# Reshaping a nanobody against a Bacillus carrier domain

Our target is a carrier domain-containing protein from Bacillus: MSTLKTVKENLIQSVIASVLAVISEKGLKPVEELKIDGSPVEYAGDVGMFISALIELHDIFELNFEIDLNEVGTKFLTIESLVEYFMIRIVDEKI

Our starting nanobody, numbered sequentially along its chain, is: QVQLVESGGGLVQPGGSLRLSCVASGFNILFTDMNWFRQAPGKEREFVAGVGAVIDSTYYADSVKGRFTVSRDDAKNTVYLQMNSLKPEDTGVYYCKRESKRPERNLWGQGTQVTVSS

The target site combines a greasy helical patch (Leu11, Val15, Ile60, Phe61, Ile90), acidic Asp59 and Glu62, and the chain's end at Lys94 and Ile95. The nanobody reaches it mainly through its binding loops, CDR1, CDR2 and CDR3. Every structure and binding effect here comes from computational prediction, with nothing measured.

## 1. Positions 32, 57 and 100

Binding with Thr32 to Ser, Ser57 to Gly and Ser100 to Arg is predicted to worsen sharply. In the starting design, our running best, CDR1's Thr32 rests against the target's Glu62, CDR3's Ser100 hydrogen-bonds to it, and CDR2's Ser57 has no steady partner. The variant finds no reliable placement. Arginine suits an acid in charge, but may be too long here.

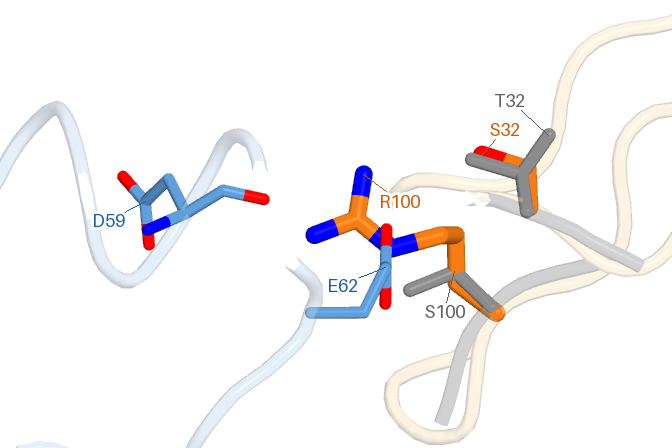
Ser100 to Arg and Thr32 to Ser, overlaid on the earlier pose, with old side chains gray, new ones orange, and target Asp59 and Glu62 blue. In every panel, a dashed line is a polar contact in that particular model; the discussion ignores those that don't recur across predictions.

## 2. Positions 53, 55 and 56

Next we examine Ala53 to Leu, Ile55 to Val and Asp56 to Ala, all in CDR2, and the result is a large predicted loss. Ala53 grazes the target's Lys94, Ile55 meets Ile95, and Asp56 forms a salt bridge with Lys8. Afterward the docking is uncertain, perhaps because bulk is redistributed along the loop.

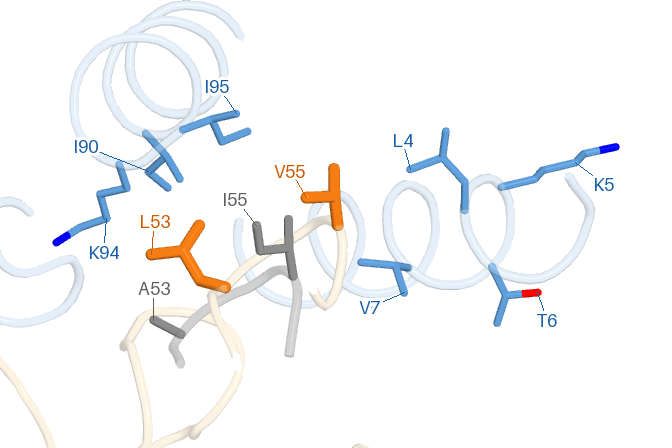
Ile55 to Val and Ala53 to Leu near target Val7, Lys94 and Ile95.

## 3. Positions 30 and 105

The variant with Leu30 to Val and Arg105 to Met shows poorer predicted binding. CDR1's Leu30 leans on the target's Leu11, while CDR3's Arg105 hydrogen-bonds to Asp59's backbone and pairs with Glu62. No dependable complex emerges. Valine has less reach and methionine has no charge, so either could matter.

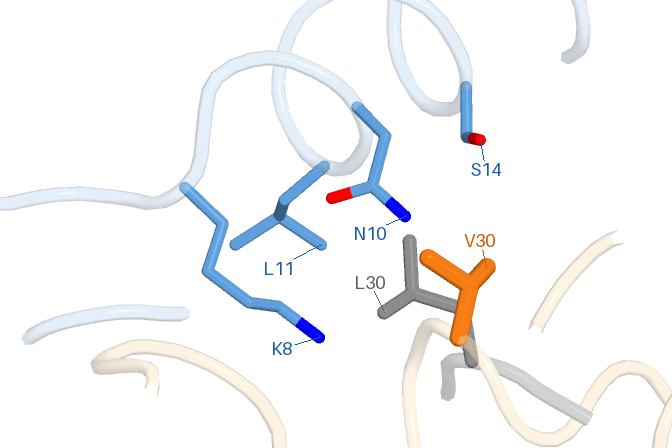
Leu30 to Val near target Asn10 and Leu11.

## 4. Positions 28, 55 and 56

Predicted binding with Asn28 to Tyr, Ile55 to Leu and Asp56 to Tyr falls steeply. CDR1's Asn28 only brushes the target's Ser14, while the other two engage Ile95 and Lys8. The added rings may crowd the interface, though the variant's position is too uncertain to tell.

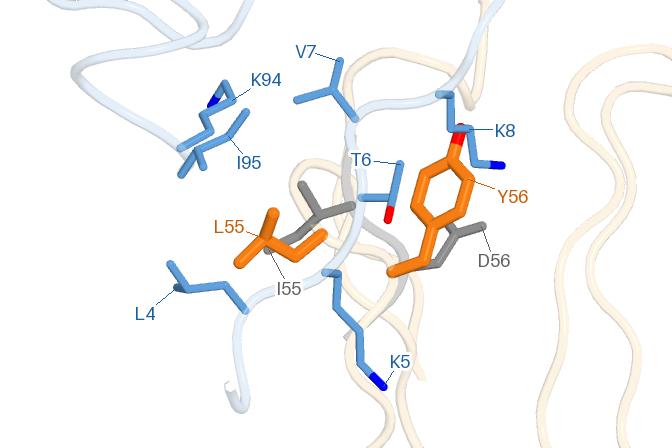
Ile55 to Leu and Asp56 to Tyr, overlaid on the earlier pose near target Lys8 and Ile95.

## 5. Positions 57 and 100

For Ser57 to Gly with Ser100 to Ala, the predicted result is a loss relative to the running best. The complex is unresolved. Alanine cannot make Ser100's hydrogen bond to the target's Glu62, a plausible cause, although glycine could also loosen CDR2.

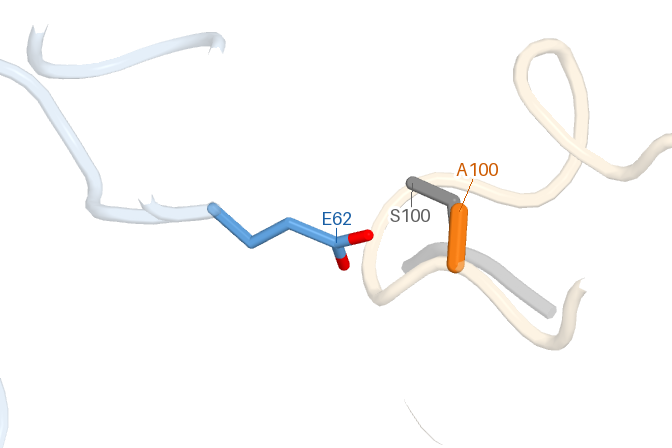
Ser100 to Ala beside target Glu62.

## 6. Positions 54 and 102

The variant with Val54 to Ile and Arg102 to Leu shows much poorer predicted binding. CDR2's Val54 nestles against the target's Lys94 and Ile95, and CDR3's Arg102 pairs with Asp59. Isoleucine adds bulk, leucine removes the charge, and no clear docking survives.

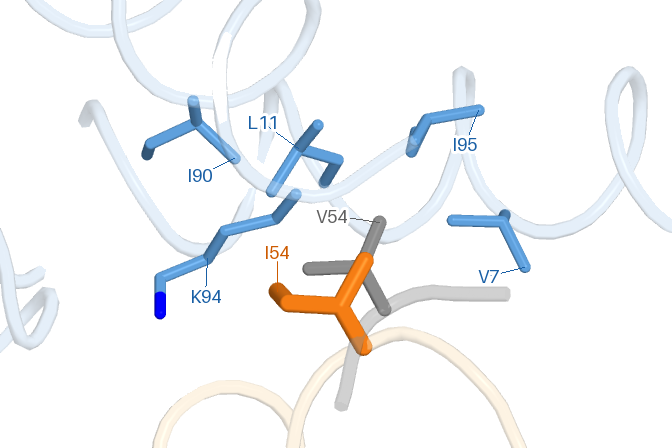
Val54 to Ile near target Lys94 and Ile95.

## 7. Positions 100, 102 and 105

Binding with Ser100 to Asn, Arg102 to Tyr and Arg105 to Tyr is expected to worsen greatly. All three original CDR3 residues engage the target's Asp59 or Glu62. Tyrosines can hydrogen-bond but cannot offset those negative charges, which may be why the variant has no settled position.

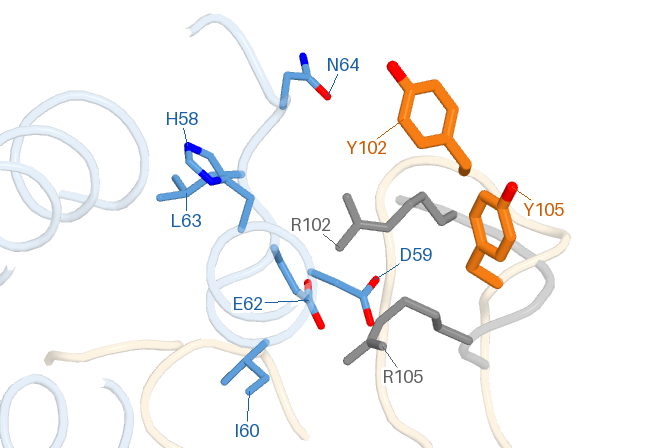
Arg105 to Tyr and Arg102 to Tyr near target Asp59 and Glu62.

## 8. Positions 54 and 101

With Val54 to Thr and Lys101 to Val, the result is a large predicted loss. Threonine brings a hydroxyl to the greasy contact with the target's Ile95, and valine removes a CDR3 charge that just reaches Glu62. Either might explain the uncertain docking.

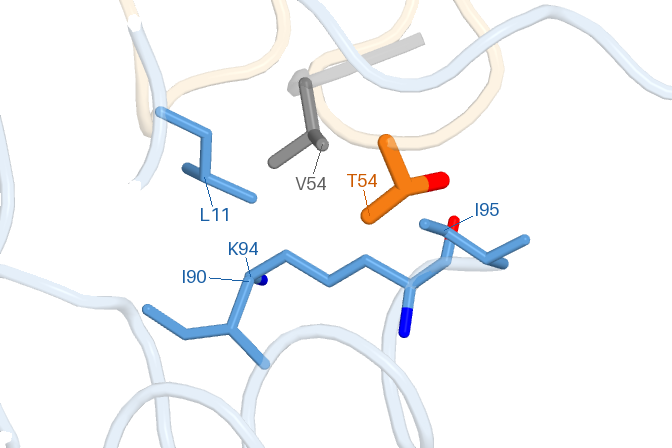
Val54 to Thr, overlaid on the earlier pose near target Lys94 and Ile95.

## 9. Positions 28, 30 and 56

The variant with Asn28 to Asp, Leu30 to Ile and Asp56 to Gly shows better predicted binding. Asp28 sits more fully against the target's Ser14, and Ile30 covers Asn10 as well as Leu11. Gly56 gives up the salt bridge to Lys8, so that pairing appears dispensable.

Elsewhere, the nanobody's framework Asp74 meets Asn10, and its Lys101 gains a backbone hydrogen bond to Glu62, despite nearing the like-charged Lys94. We cannot divide the credit, and all three replacements enter the new running best.

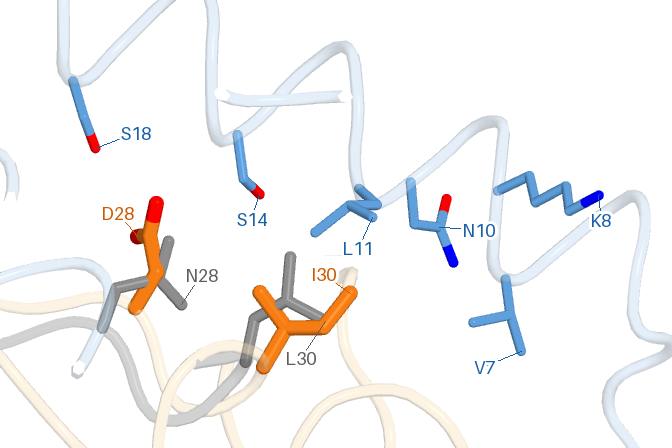
Leu30 to Ile and Asn28 to Asp near target Asn10, Leu11 and Ser14.

## 10. Positions 32 and 55

Binding with Thr32 to Arg and Ile55 to Val is predicted to worsen. Val55 still touches the target's Ile95, and Arg32 adds a salt bridge to Glu62 and a hydrogen bond to Asp59's backbone. But the nanobody's Arg102 loses Asp59, whose charge now pairs with Arg105. The newcomer may be competing with the arginines already there.

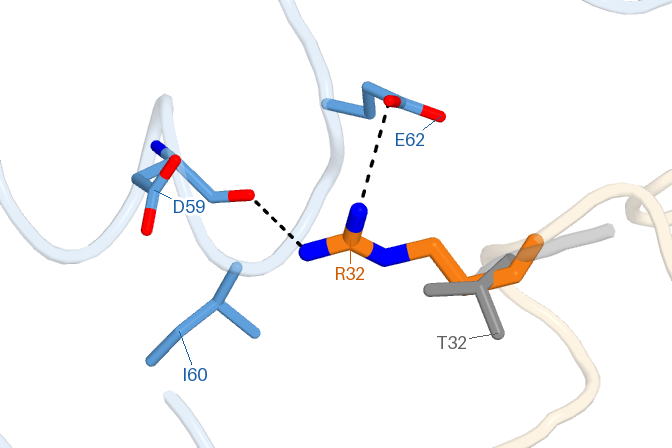
Thr32 to Arg near target Asp59 and Glu62.

## 11. Positions 30 and 31

We examine Ile30 to Val with Phe31 to Val, and the result is a large predicted loss. CDR1's Phe31 spans the target's Leu11, Ser14, Val15, Ile60, Phe61 and Ile90, with Ile30 alongside. The variant cannot be placed reliably, and the valines probably leave this patch underfilled.

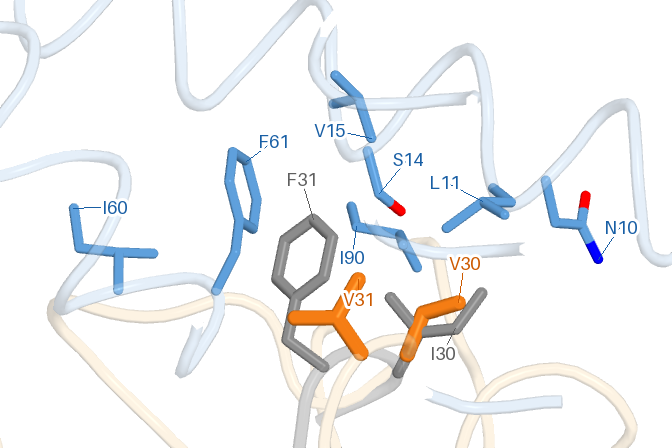
Phe31 to Val and Ile30 to Val near target Leu11, Ile60 and Phe61.

## 12. Positions 28, 31 and 32

The variant with Asp28 to Pro, Phe31 to His and Thr32 to Arg shows far poorer predicted binding. These CDR1 replacements alter the contacts with the target's Ser14, greasy patch and Glu62 together. With no trustworthy complex, this design alone cannot identify the cause.

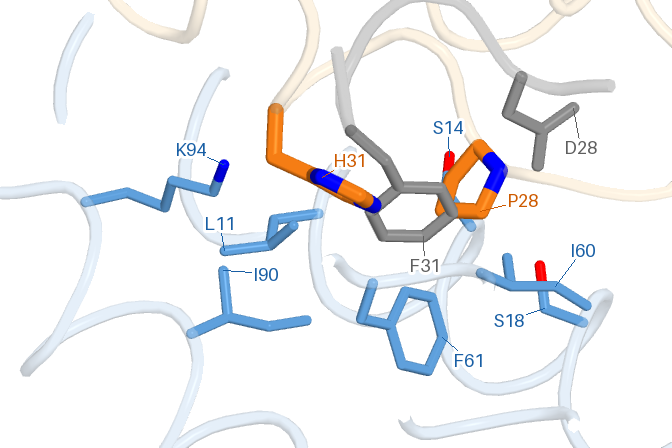
Phe31 to His and Asp28 to Pro near target Ser14, Ile60 and Phe61.

## 13. Positions 28 and 31

Binding with just Asp28 to Pro and Phe31 to His is predicted to improve. Pro28 rests on the target's Ile60 instead of Ser14. His31 covers less than phenylalanine, but keeps a ring against Ile60 and Phe61 and hydrogen-bonds to Ser14, apparently suiting the patch's polar edge.

Both replacements join the running best. The previous design differs only by Arg32, which isolates that residue as harmful in this setting.

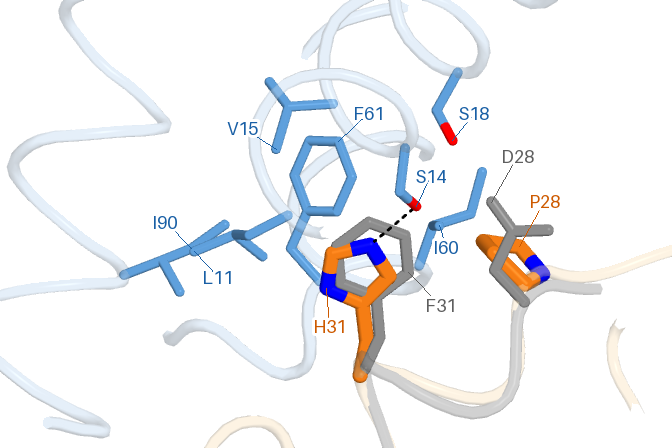
Phe31 to His and Asp28 to Pro near target Ser14, Val15, Ile60 and Phe61.

## 14. Positions 54 and 100

For Val54 to Ala with Ser100 to Phe, the result is a steep predicted loss relative to the running best. Alanine offers less surface to the target's Lys94 and Ile95, and phenylalanine puts a greasy ring where a hydroxyl meets Glu62. The docking becomes indeterminate.

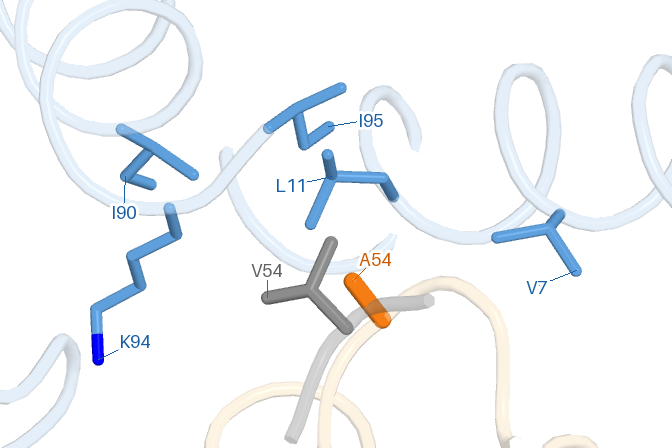
Val54 to Ala near target Lys94 and Ile95.

## 15. Positions 30 and 58

The variant with Ile30 to Val and Thr58 to Lys shows much poorer predicted binding, with no convincing placement. CDR2's Thr58 has no steady target contact, so suspicion falls on reduced reach toward the target's Asn10 and Leu11. Every design with Val30 loses, though none tests it alone.

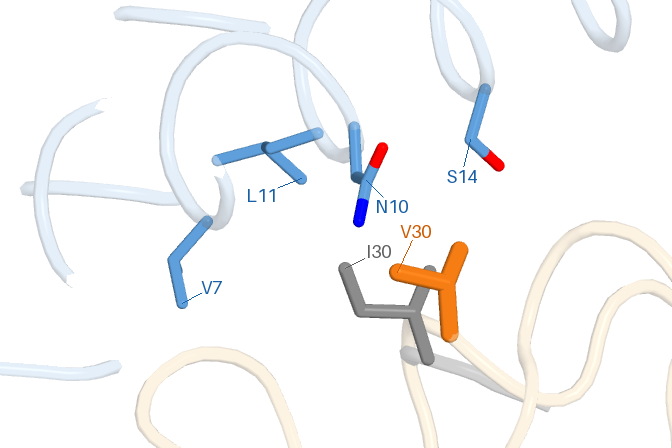
Ile30 to Val near target Asn10 and Leu11.

## 16. Positions 28, 32 and 101

Predicted binding with Pro28 to Thr, Thr32 to Ser and Lys101 to Tyr drops sharply. Pro28 contacts the target's Ile60, Thr32 touches Glu62, and Lys101 now hydrogen-bonds with Glu62. The new arrangement is unresolved; lost packing and lost charge are both plausible causes.

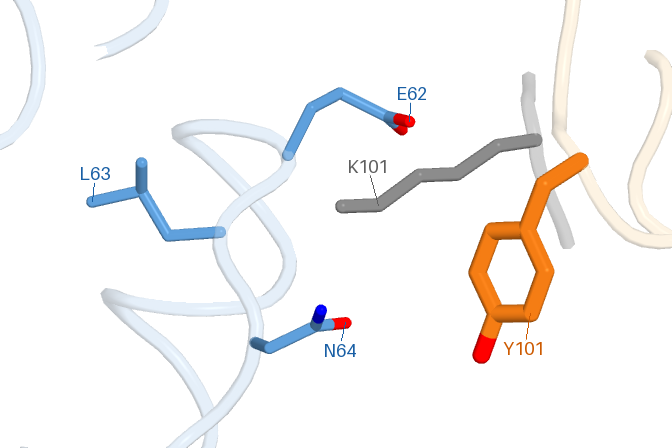
Lys101 to Tyr, overlaid on the earlier pose near target Glu62, Leu63 and Asn64.

## What this target wants

Design 13 is the overall best: QVQLVESGGGLVQPGGSLRLSCVASGFPIIHTDMNWFRQAPGKEREFVAGVGAVIGSTYYADSVKGRFTVSRDDAKNTVYLQMNSLKPEDTGVYYCKRESKRPERNLWGQGTQVTVSS

It carries Pro28, Ile30, His31 and Gly56. Its predicted binding is far better than the start's, with moderate confidence in the interface.

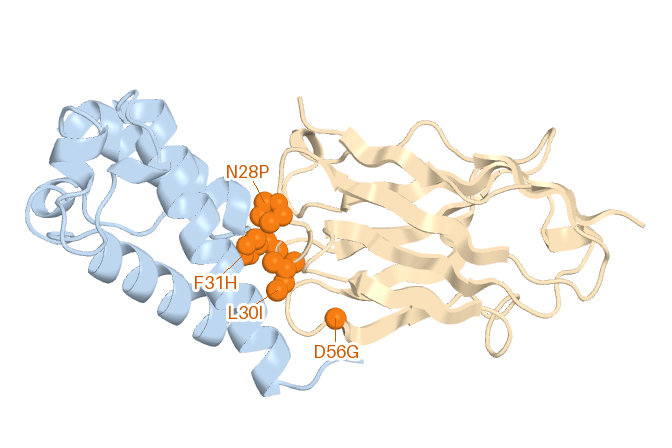
The final complex, target pale blue and nanobody pale orange, with side chains changed from the start as orange spheres.

In CDR1, the predictions favor proline at 28 against the target's Ile60, isoleucine at 30 over Asn10 and Leu11, and a ring at 31, with histidine also reaching Ser14. In CDR2, they favor branched, greasy Val54 and Ile55 at the target's Ile95, while position 56 needs no charge.

Around the target's Asp59 and Glu62, they favor small hydroxyl side chains at 32 and 100, specifically Thr32 and Ser100, backed by positive Lys101, Arg102 and Arg105.

They argue against another arginine at 32, valine at 30 or 31, changing Val54 or Ser100, and stripping CDR3 of its charge. Since the replacements come in groups, most of these preferences remain inferences.